User: What surface of the target does this binder cover?

Expert: It covers a patch of strands and loops on a phosphoesterase from Bacillota, where hydrophobic side chains lie among charged ones and exposed backbone offers hydrogen bonds. None of the binders here has been made or assayed, so every structure and binding effect is a prediction.

User: These are the sequences, starting with the target: MNTVTIGVLSDTHIPSRGKAIPDIVLEAFRGVDMIIHAGDLIKDYVIYELEEIAEVYAVAGNNDDFIMQSKLGMKKILDVSGVKIGITHGHIGYGGNALKNSINLFKDDSVNCVVFGHSHAPYNEEIEGVLFFNPGSPTDKRWQPYYSYGILKIEDKRVSGQIIYF

The starting design is a 63-residue minibinder: MRFDSEEEIRDYARRVYRETDTLDEAVERFRRETGAKAFFVREDGELYFRFKYGGVRYVVPIR

Modelled complex:
């Protein structure tokens, strides 16, 4: 069985919320096939650190600077083994929250999954056949009881998600 | 199967793509013949054959 395993991060806010990605996250991502970062990195060395593990696909968030926004973009669609994954930070739009913004941004794109961030609140729910997945933050939990990161798995043209708390 | 260079395995990946009818068949053949876990990613209309062989990660543009 050929399963694609994806490490998922968002809202790392490095260096303001921590000097580096926590070791527990880096250890958990060892062996993943690819990594998604849904924005608010902040410094580009976050990407370089993750790239030592696997290829990184990222978008910029509202706190990333203009150079980073230009390099990464703010909306991305990947097709991974027949599964379409939309990626956004969740700050674009007038929906009033990250989930509504993410739903609206991809409503016409026929995606199977949307990865988002911005709220720092983990989310892992299917809405009308589309998986909406927010890994939370591994460094800045805000009002959440735990830090978190995500794992997505693609198997047999299906995507599933898991939020890992620490 | 053995390869004498990184470019040889990249060329083989392209050959597997050309000689199969679907992406699933390409992945299955490549895994069978090389032992490498493989998958395709399409980003911005560009197709990439992704695999890890001999500890090295490969990203092969297929176009």
């Amino acid at each position: 069985m050929n399963t694609v395993t994806i490490g998922v991060l968002s809202d790392t806010h490095i260096p303001s919320r921590g000097k580096a990605i926590p070791d527990i996250v880096l250890e958990a991502f060892r062996g993943v096939d690819m990594i998604i970062h849904a924005g608010d990195l902040i410094k580009d060395y976050v990407i370089y650190e993750l790239e030592e593990i696997a290829e990184v696909y990222a978008v910029a968030g509202n706190n990333d600077d203009f150079i980073m926004q230009s390099k990464l973009g703010m909306k991305k669609i990947l097709d991974v083994s027949g599964v379409k994954i939309g990626i956004t930070h969740g700050h674009i739009g007038y929906g009033g929250n990250a989930l509504k913004n993410s739903i609206n941004l991809f409503k016409d794109d026929s995606v199977n999954c949307v990865v988002f961030g911005h709220s720092h609140a983990p989310y892992n729910e299917e809405i009308e056949g589309v998986l909406f997945f927010n890994p939370g933050s591994p460094t800045d939990k805000r009002w959440q009881p735990y830090y978190s990161y995500g794992i997505l798995k693609i198997e047999d043209k299906r995507v599933s998600g898991q939020i890992i708390y620490f | 199967m053995r390869f004498d260079s990184e470019e040889e395995i990249r060329d083989y990946a392209r050959r597997v793509y050309r000689e199969t009818d679907t992406l699933d068949e390409a992945v299955e053949r490549f895994r069978r013949e090389t032992g490498a876990k493989a998958f395709f990613v399409r980003e911005d209309g560009e197709l990439y054959f992704r695999f890890k062989y001999g500890g090295v990660r490969y990203v092969v543009p297929i176009r």

How do they fit together?

Expert: Mainly through the binder's first strand. Its F40 and R42 pair backbone to backbone with the target's S81 and D79, while F39, V41 and E43 rest against a surface that includes the target's V4, Y57, L78 and V80. The binder's K37, E43 and D24 form salt bridges with the target's D33, K76 and K157, respectively. Each trial mutates the incumbent, the best binder so far, and is compared with it.

User: How does F39Y affect binding to the target?

Expert: Binding is predicted to suffer. F39, in the first strand, lies against the target's V4, D33 and V80. Tyrosine keeps V4 and D33, reaches M34 and hydrogen-bonds to the D33 backbone, but leaves V80. The binder's V41 also loses the target's Y57. The new hydrogen bond apparently does not repay the lost hydrophobic packing.

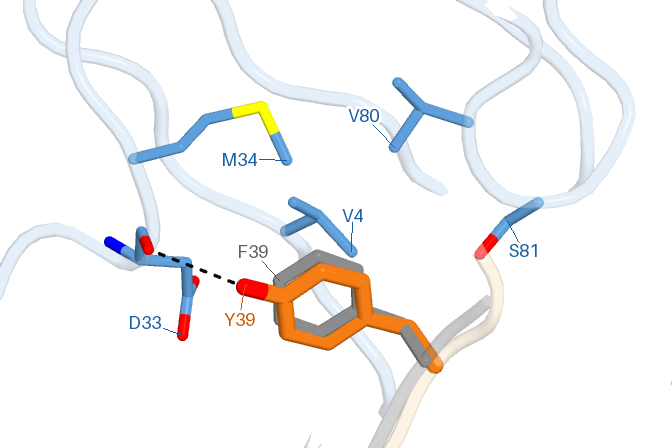
F39Y, with the old side chain in gray, the new one in orange and the target's V4, D33, M34, V80 and S81 in blue. Here and below, any dashes link polar atoms that lie close in one sampled model; the discussion ignores those that don't recur across predictions.

User: Is the P61D variant a stronger or weaker binder than the incumbent?

Expert: Neither, it is predicted to be about on par. Position 61, in the third strand, has no lasting contact with the target as proline or aspartate, which probably explains why the added charge matters little.

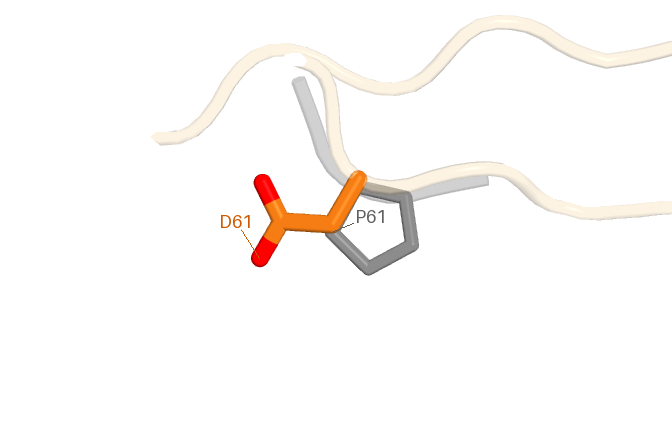
P61D, with no target residue near enough to show.

User: Does F40A improve binding, or is it a liability?

Expert: It is a large liability in the prediction. Alanine keeps this first-strand position's backbone bond to the target's S81, but other contacts shift. The binder's F39 trades the target's V80 for M34, R50 loses its bond to the target's D33 backbone, and R31 gains contact with the target's N2. Since F40 binds through its backbone, its ring may serve to support the binder's own fold and position the strand.

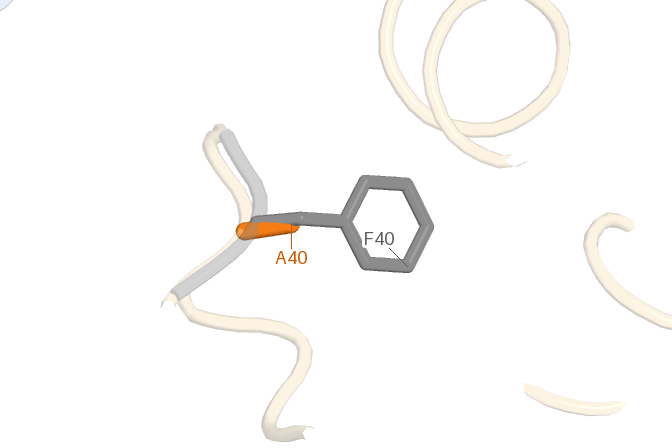
F40A, with no target residue within drawing range.

User: Is E43P a gain-of-affinity mutation?

Expert: No, predicted affinity falls sharply. E43, late in the first strand, rests on the target's Y57 and L78 and forms a salt bridge with K76. With proline, no reliable bound arrangement emerges. Proline lacks a backbone NH and restricts the chain's shape, so it may distort the strand right beside the pairing made by the binder's R42.

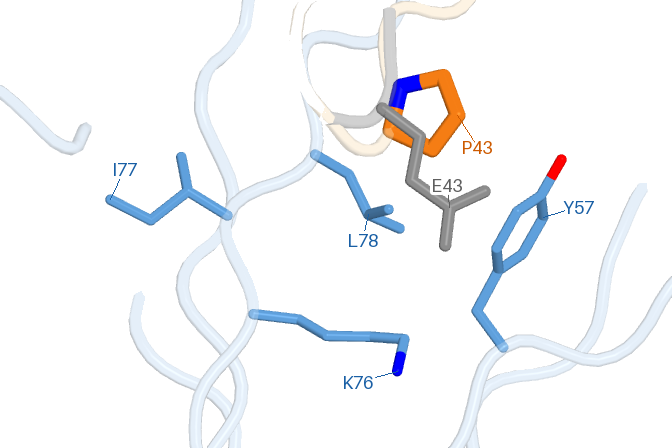
E43P beside the target's Y57, K76, I77 and L78.

User: Does F39R reduce the binder's affinity for the target?

Expert: Yes, predicted affinity drops steeply. The complex becomes too uncertain to describe new contacts. A likely cause is that a flexible, charged side chain replaces the ring between the target's hydrophobic V4 and V80, even though the acidic D33 is close by.

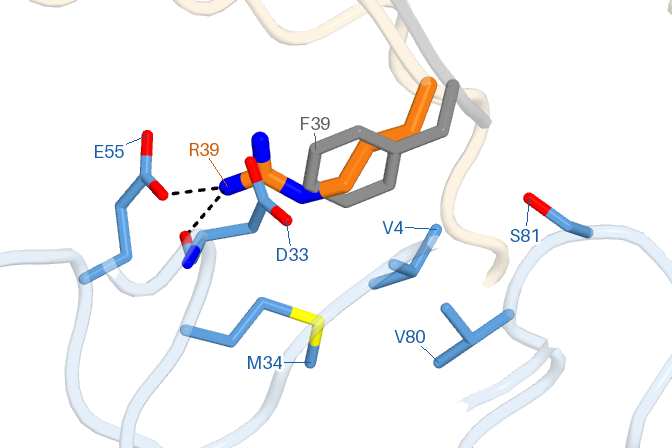
F39R with the target's V4, D33, M34, E55, V80 and S81.

User: What is the effect of F39V?

Expert: Predicted binding suffers badly. Valine still touches the target's V4 but no longer reaches D33 or V80. The binder's R50 and R57 also lose hydrogen bonds to the target's backbone at D33 and I53. Hydrophobic character alone seems insufficient here without the ring's reach.

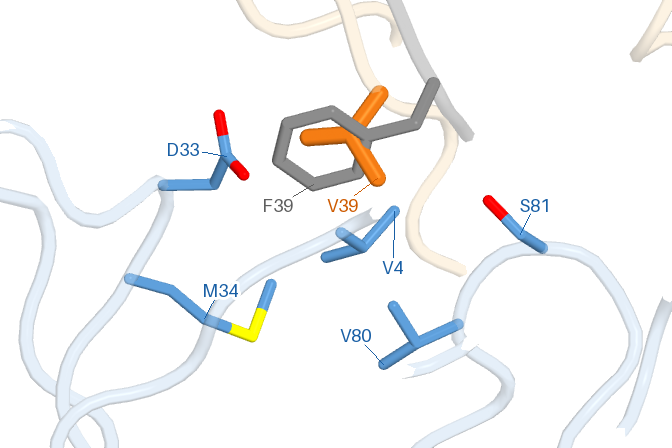
F39V near the target's V4, D33, M34, V80 and S81.

User: Is E43R stronger or weaker than the incumbent?

Expert: Weaker, by prediction. Arginine keeps the packing on the target's Y57 and L78 and also lies against K76, but the salt bridge gives way to neighbouring positive charges. The binder's V59 gains the target's E55, while V41 loses the target's Y57. Repulsion from K76 plausibly contributes to the decline.

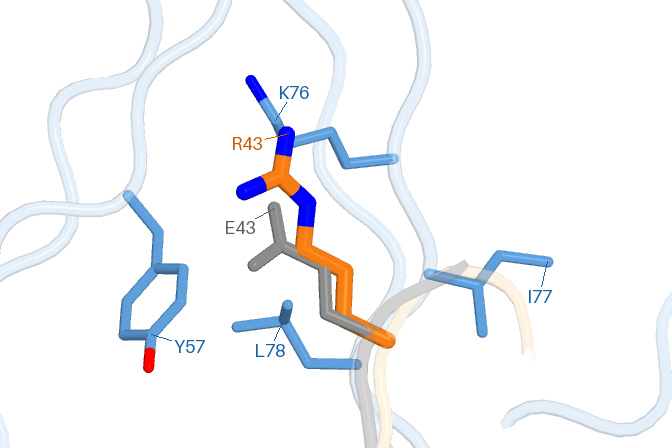
E43R alongside the target's Y57, K76, I77 and L78.

User: Is V41F an improvement or a liability?

Expert: It is predicted to be a serious liability. V41, midway along the first strand, touches the target's Y57 and V80. Phenylalanine adds M34 and L78, and the binder's R42 settles against the target's D79, but E43 loses its salt bridge to the target's K76. The extra packing does not explain the decline. Perhaps the rigid ring is too bulky for the strand to seat well.

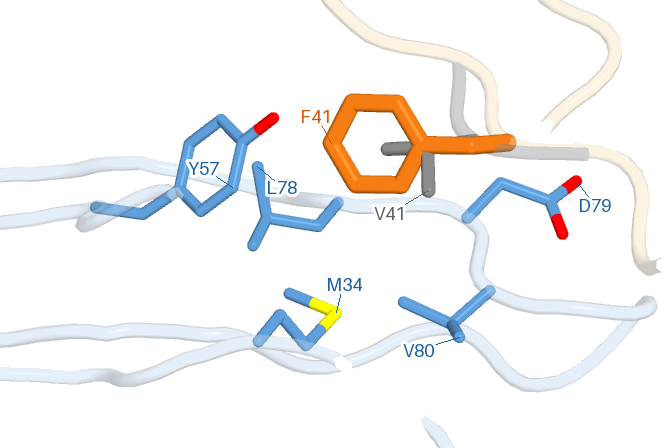
V41F among the target's M34, Y57, L78, D79 and V80.

User: Does G54N bring a gain in affinity?

Expert: No, predicted affinity is essentially unchanged. This binder loop position makes no persistent target contact before or after. Asparagine can adopt many of the turn shapes glycine favors, which may help the loop tolerate it.

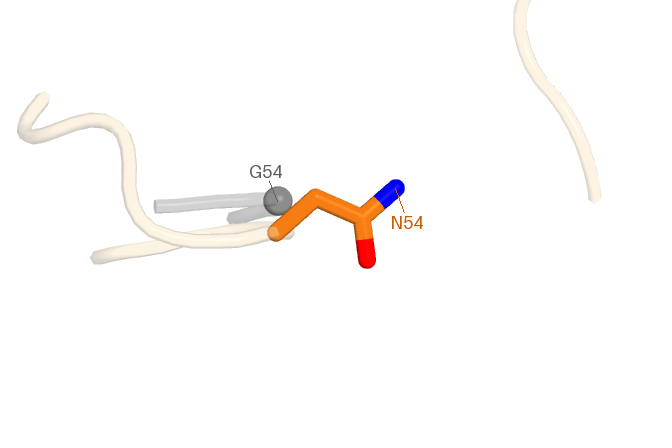
G54N, with no target residue close enough to appear.

User: Does K37S reduce affinity?

Expert: Yes, it lowers predicted affinity. K37, early in the first strand, hydrogen-bonds to the target's T3 backbone and both lies against D33 and forms a salt bridge with it. Serine only grazes D33, and a new contact between the binder's R31 and the target's N2 does not compensate. Lysine's length and charge both seem useful.

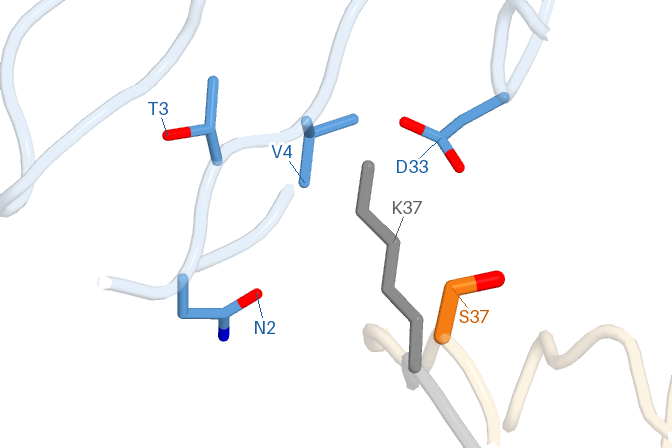
K37S next to the target's N2, T3, V4 and D33.

User: Characterise the effect of R57V on binding.

Expert: The predicted effect is unfavorable. The binder's R57, in the third strand, hydrogen-bonds to the target's backbone at E51 and I53 and rests on A54. Valine has no dependable target contact. It is short and has no side-chain donors, so the mutation probably removes an anchor at this edge of the interface.

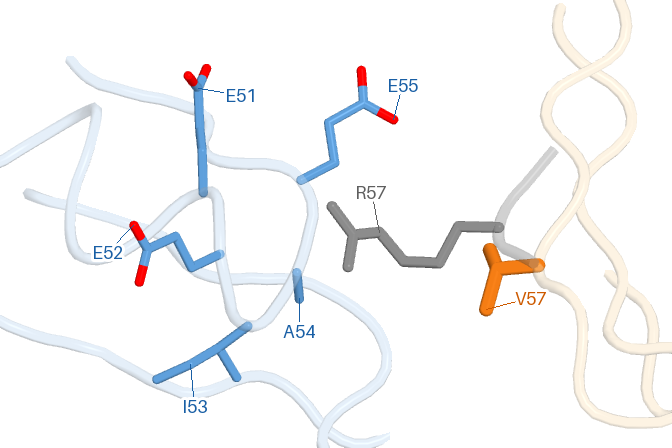
R57V with the target's E51, E52, I53, A54 and E55.

User: Is the F40K variant stronger or weaker than the incumbent?

Expert: Much weaker, according to the prediction. Lysine preserves the backbone bond to the target's S81 and adds packing there, and the binder's R31 gains the target's N2. Yet the binder's F39 again exchanges the target's V80 for M34. Seeing that shift with both alanine and lysine suggests that the F40 ring helps hold its neighbour in place.

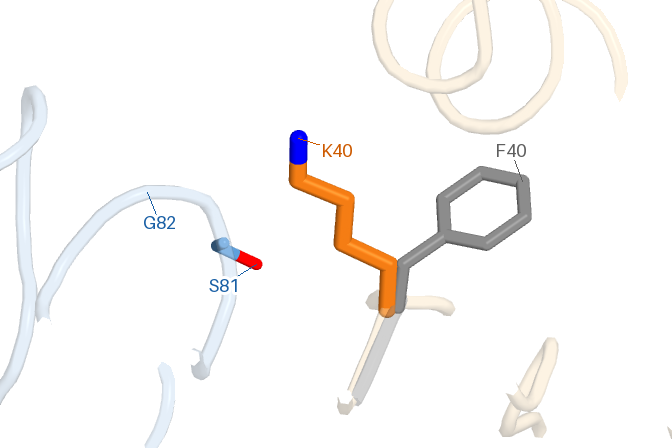
F40K near the target's S81 and G82.

User: Does F39N help binding, or is it a liability?

Expert: It is a major predicted liability. Where phenylalanine spans the target's V4, D33 and V80, asparagine yields no trustworthy docking. Together with tyrosine, arginine and valine, this suggests the site wants a side chain that is both large and nonpolar.

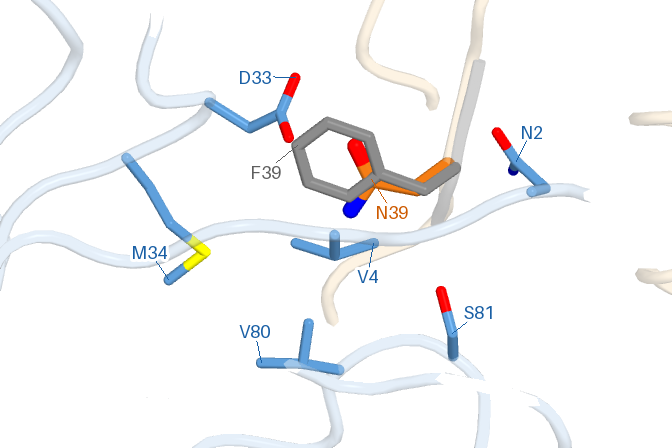
F39N with the target's N2, V4, D33, M34, V80 and S81.

User: Is V41L a gain-of-affinity mutation?

Expert: Yes, predicted affinity improves, and this variant becomes the incumbent. Leucine retains valine's contacts with the target's Y57 and V80 and extends to M34, with no losses elsewhere. Its modest extra length and flexibility probably fill this hydrophobic space more comfortably than phenylalanine does.

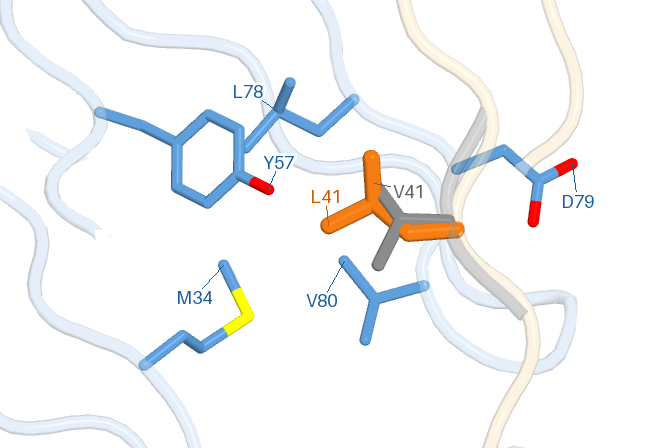
V41L among the target's M34, Y57, L78, D79 and V80.

User: On that incumbent, does E25A reduce affinity?

Expert: No, it leaves predicted affinity about as it is, and the incumbent stays. Position 25, in the binder's second helix, does not steadily engage the target with either side chain, and alanine generally suits a helix.

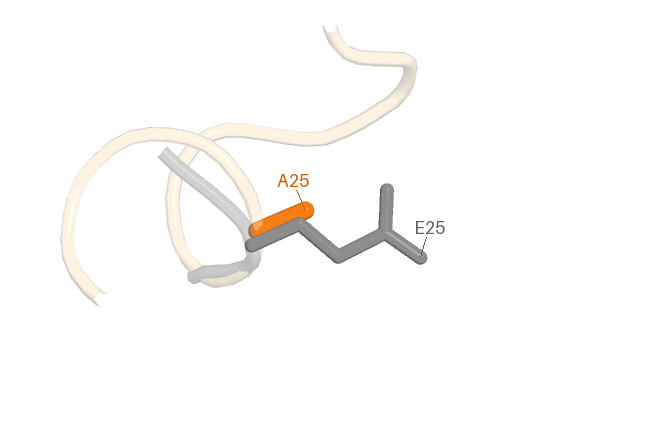
E25A, with no target residue near enough to draw.

User: What does E43V do to binding?

Expert: Binding is predicted to improve, making V41L/E43V the incumbent. Valine gives up glutamate's salt bridge but lies against the target's Y57, K76 and L78, and the binder's neighbouring D44 now forms a salt bridge with K76. The binder's F40 gains a further hydrogen bond to the target's S81. L41 moves from the target's M34 and V80 to L78, and the binder's R57 loses its bond to the target's E51.

Valine favors strands and suits a nonpolar surface, so it may fit better while D44 satisfies the nearby charge. That reading also fits proline and arginine, which respectively disfavor a strand and add a like charge.

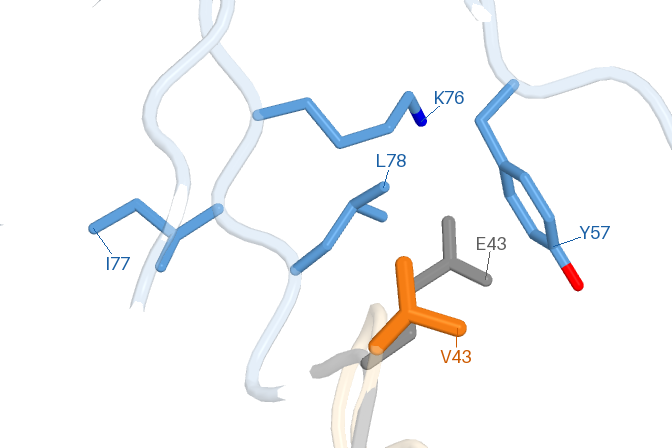
E43V beside the target's Y57, K76, I77 and L78.

User: Is the A38S variant stronger or weaker than the incumbent?

Expert: It is predicted to be weaker, so the mutation is not kept. Serine preserves the hydrogen bond from this first-strand position's backbone to the target's N2. However, the binder's R31 and K37 lose packing on the target's N2 and D33, respectively, while R50 gains packing on the target's E55. The hydroxyl may unsettle its neighbours, though the contacts do not show how.

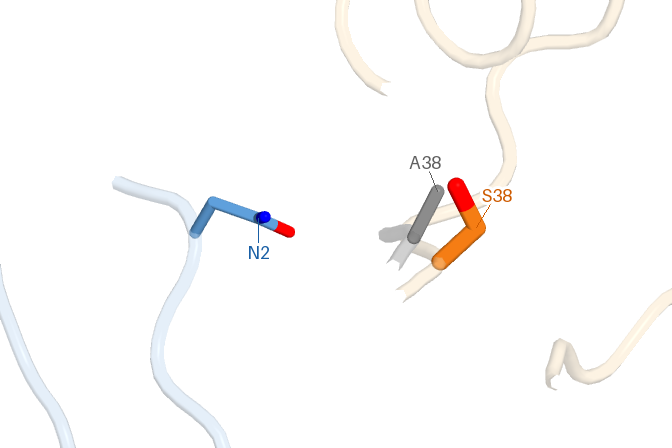
A38S next to the target's N2.

User: Which design is best overall?

Expert: V41L/E43V, which is predicted to bind far better than the starting design and has a confidently modelled interface.

Its sequence is: MRFDSEEEIRDYARRVYRETDTLDEAVERFRRETGAKAFFLRVDGELYFRFKYGGVRYVVPIR

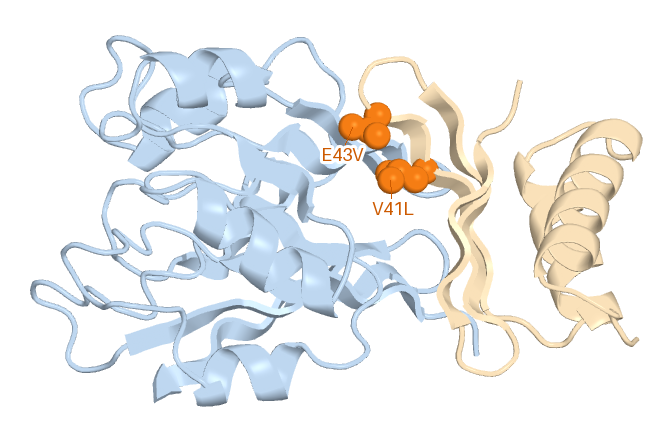
The final complex, with the target in pale blue, the binder in pale orange and the side chains changed by V41L/E43V as orange spheres.

User: What does this target want from a binder?

Expert: The predictions favor a strand that pairs with the target's backbone at D79 and S81 and presents well-sized hydrophobic side chains. On the binder, that means phenylalanine at 39 for the target's V4 and V80, leucine at 41 and valine at 43 for its Y57 and L78, and phenylalanine at 40, probably as structural support.

Around that core, they favor alanine over serine at binder position 38 and long, basic side chains at 37 and 57, with K37 meeting the target's D33 and R57 its backbone at I53. The binder's D44 and D24 supply acidic partners for the target's K76 and K157, and R50 bonds to its D33 backbone, though no trial mutates these residues.

The predictions argue against smaller or more polar replacements at binder positions 39 and 40, phenylalanine at 41, proline or a positive charge at 43, and shortening K37 or R57. The mutations tried at 25, 54 and 61, which lack steady target contacts, make little predicted difference.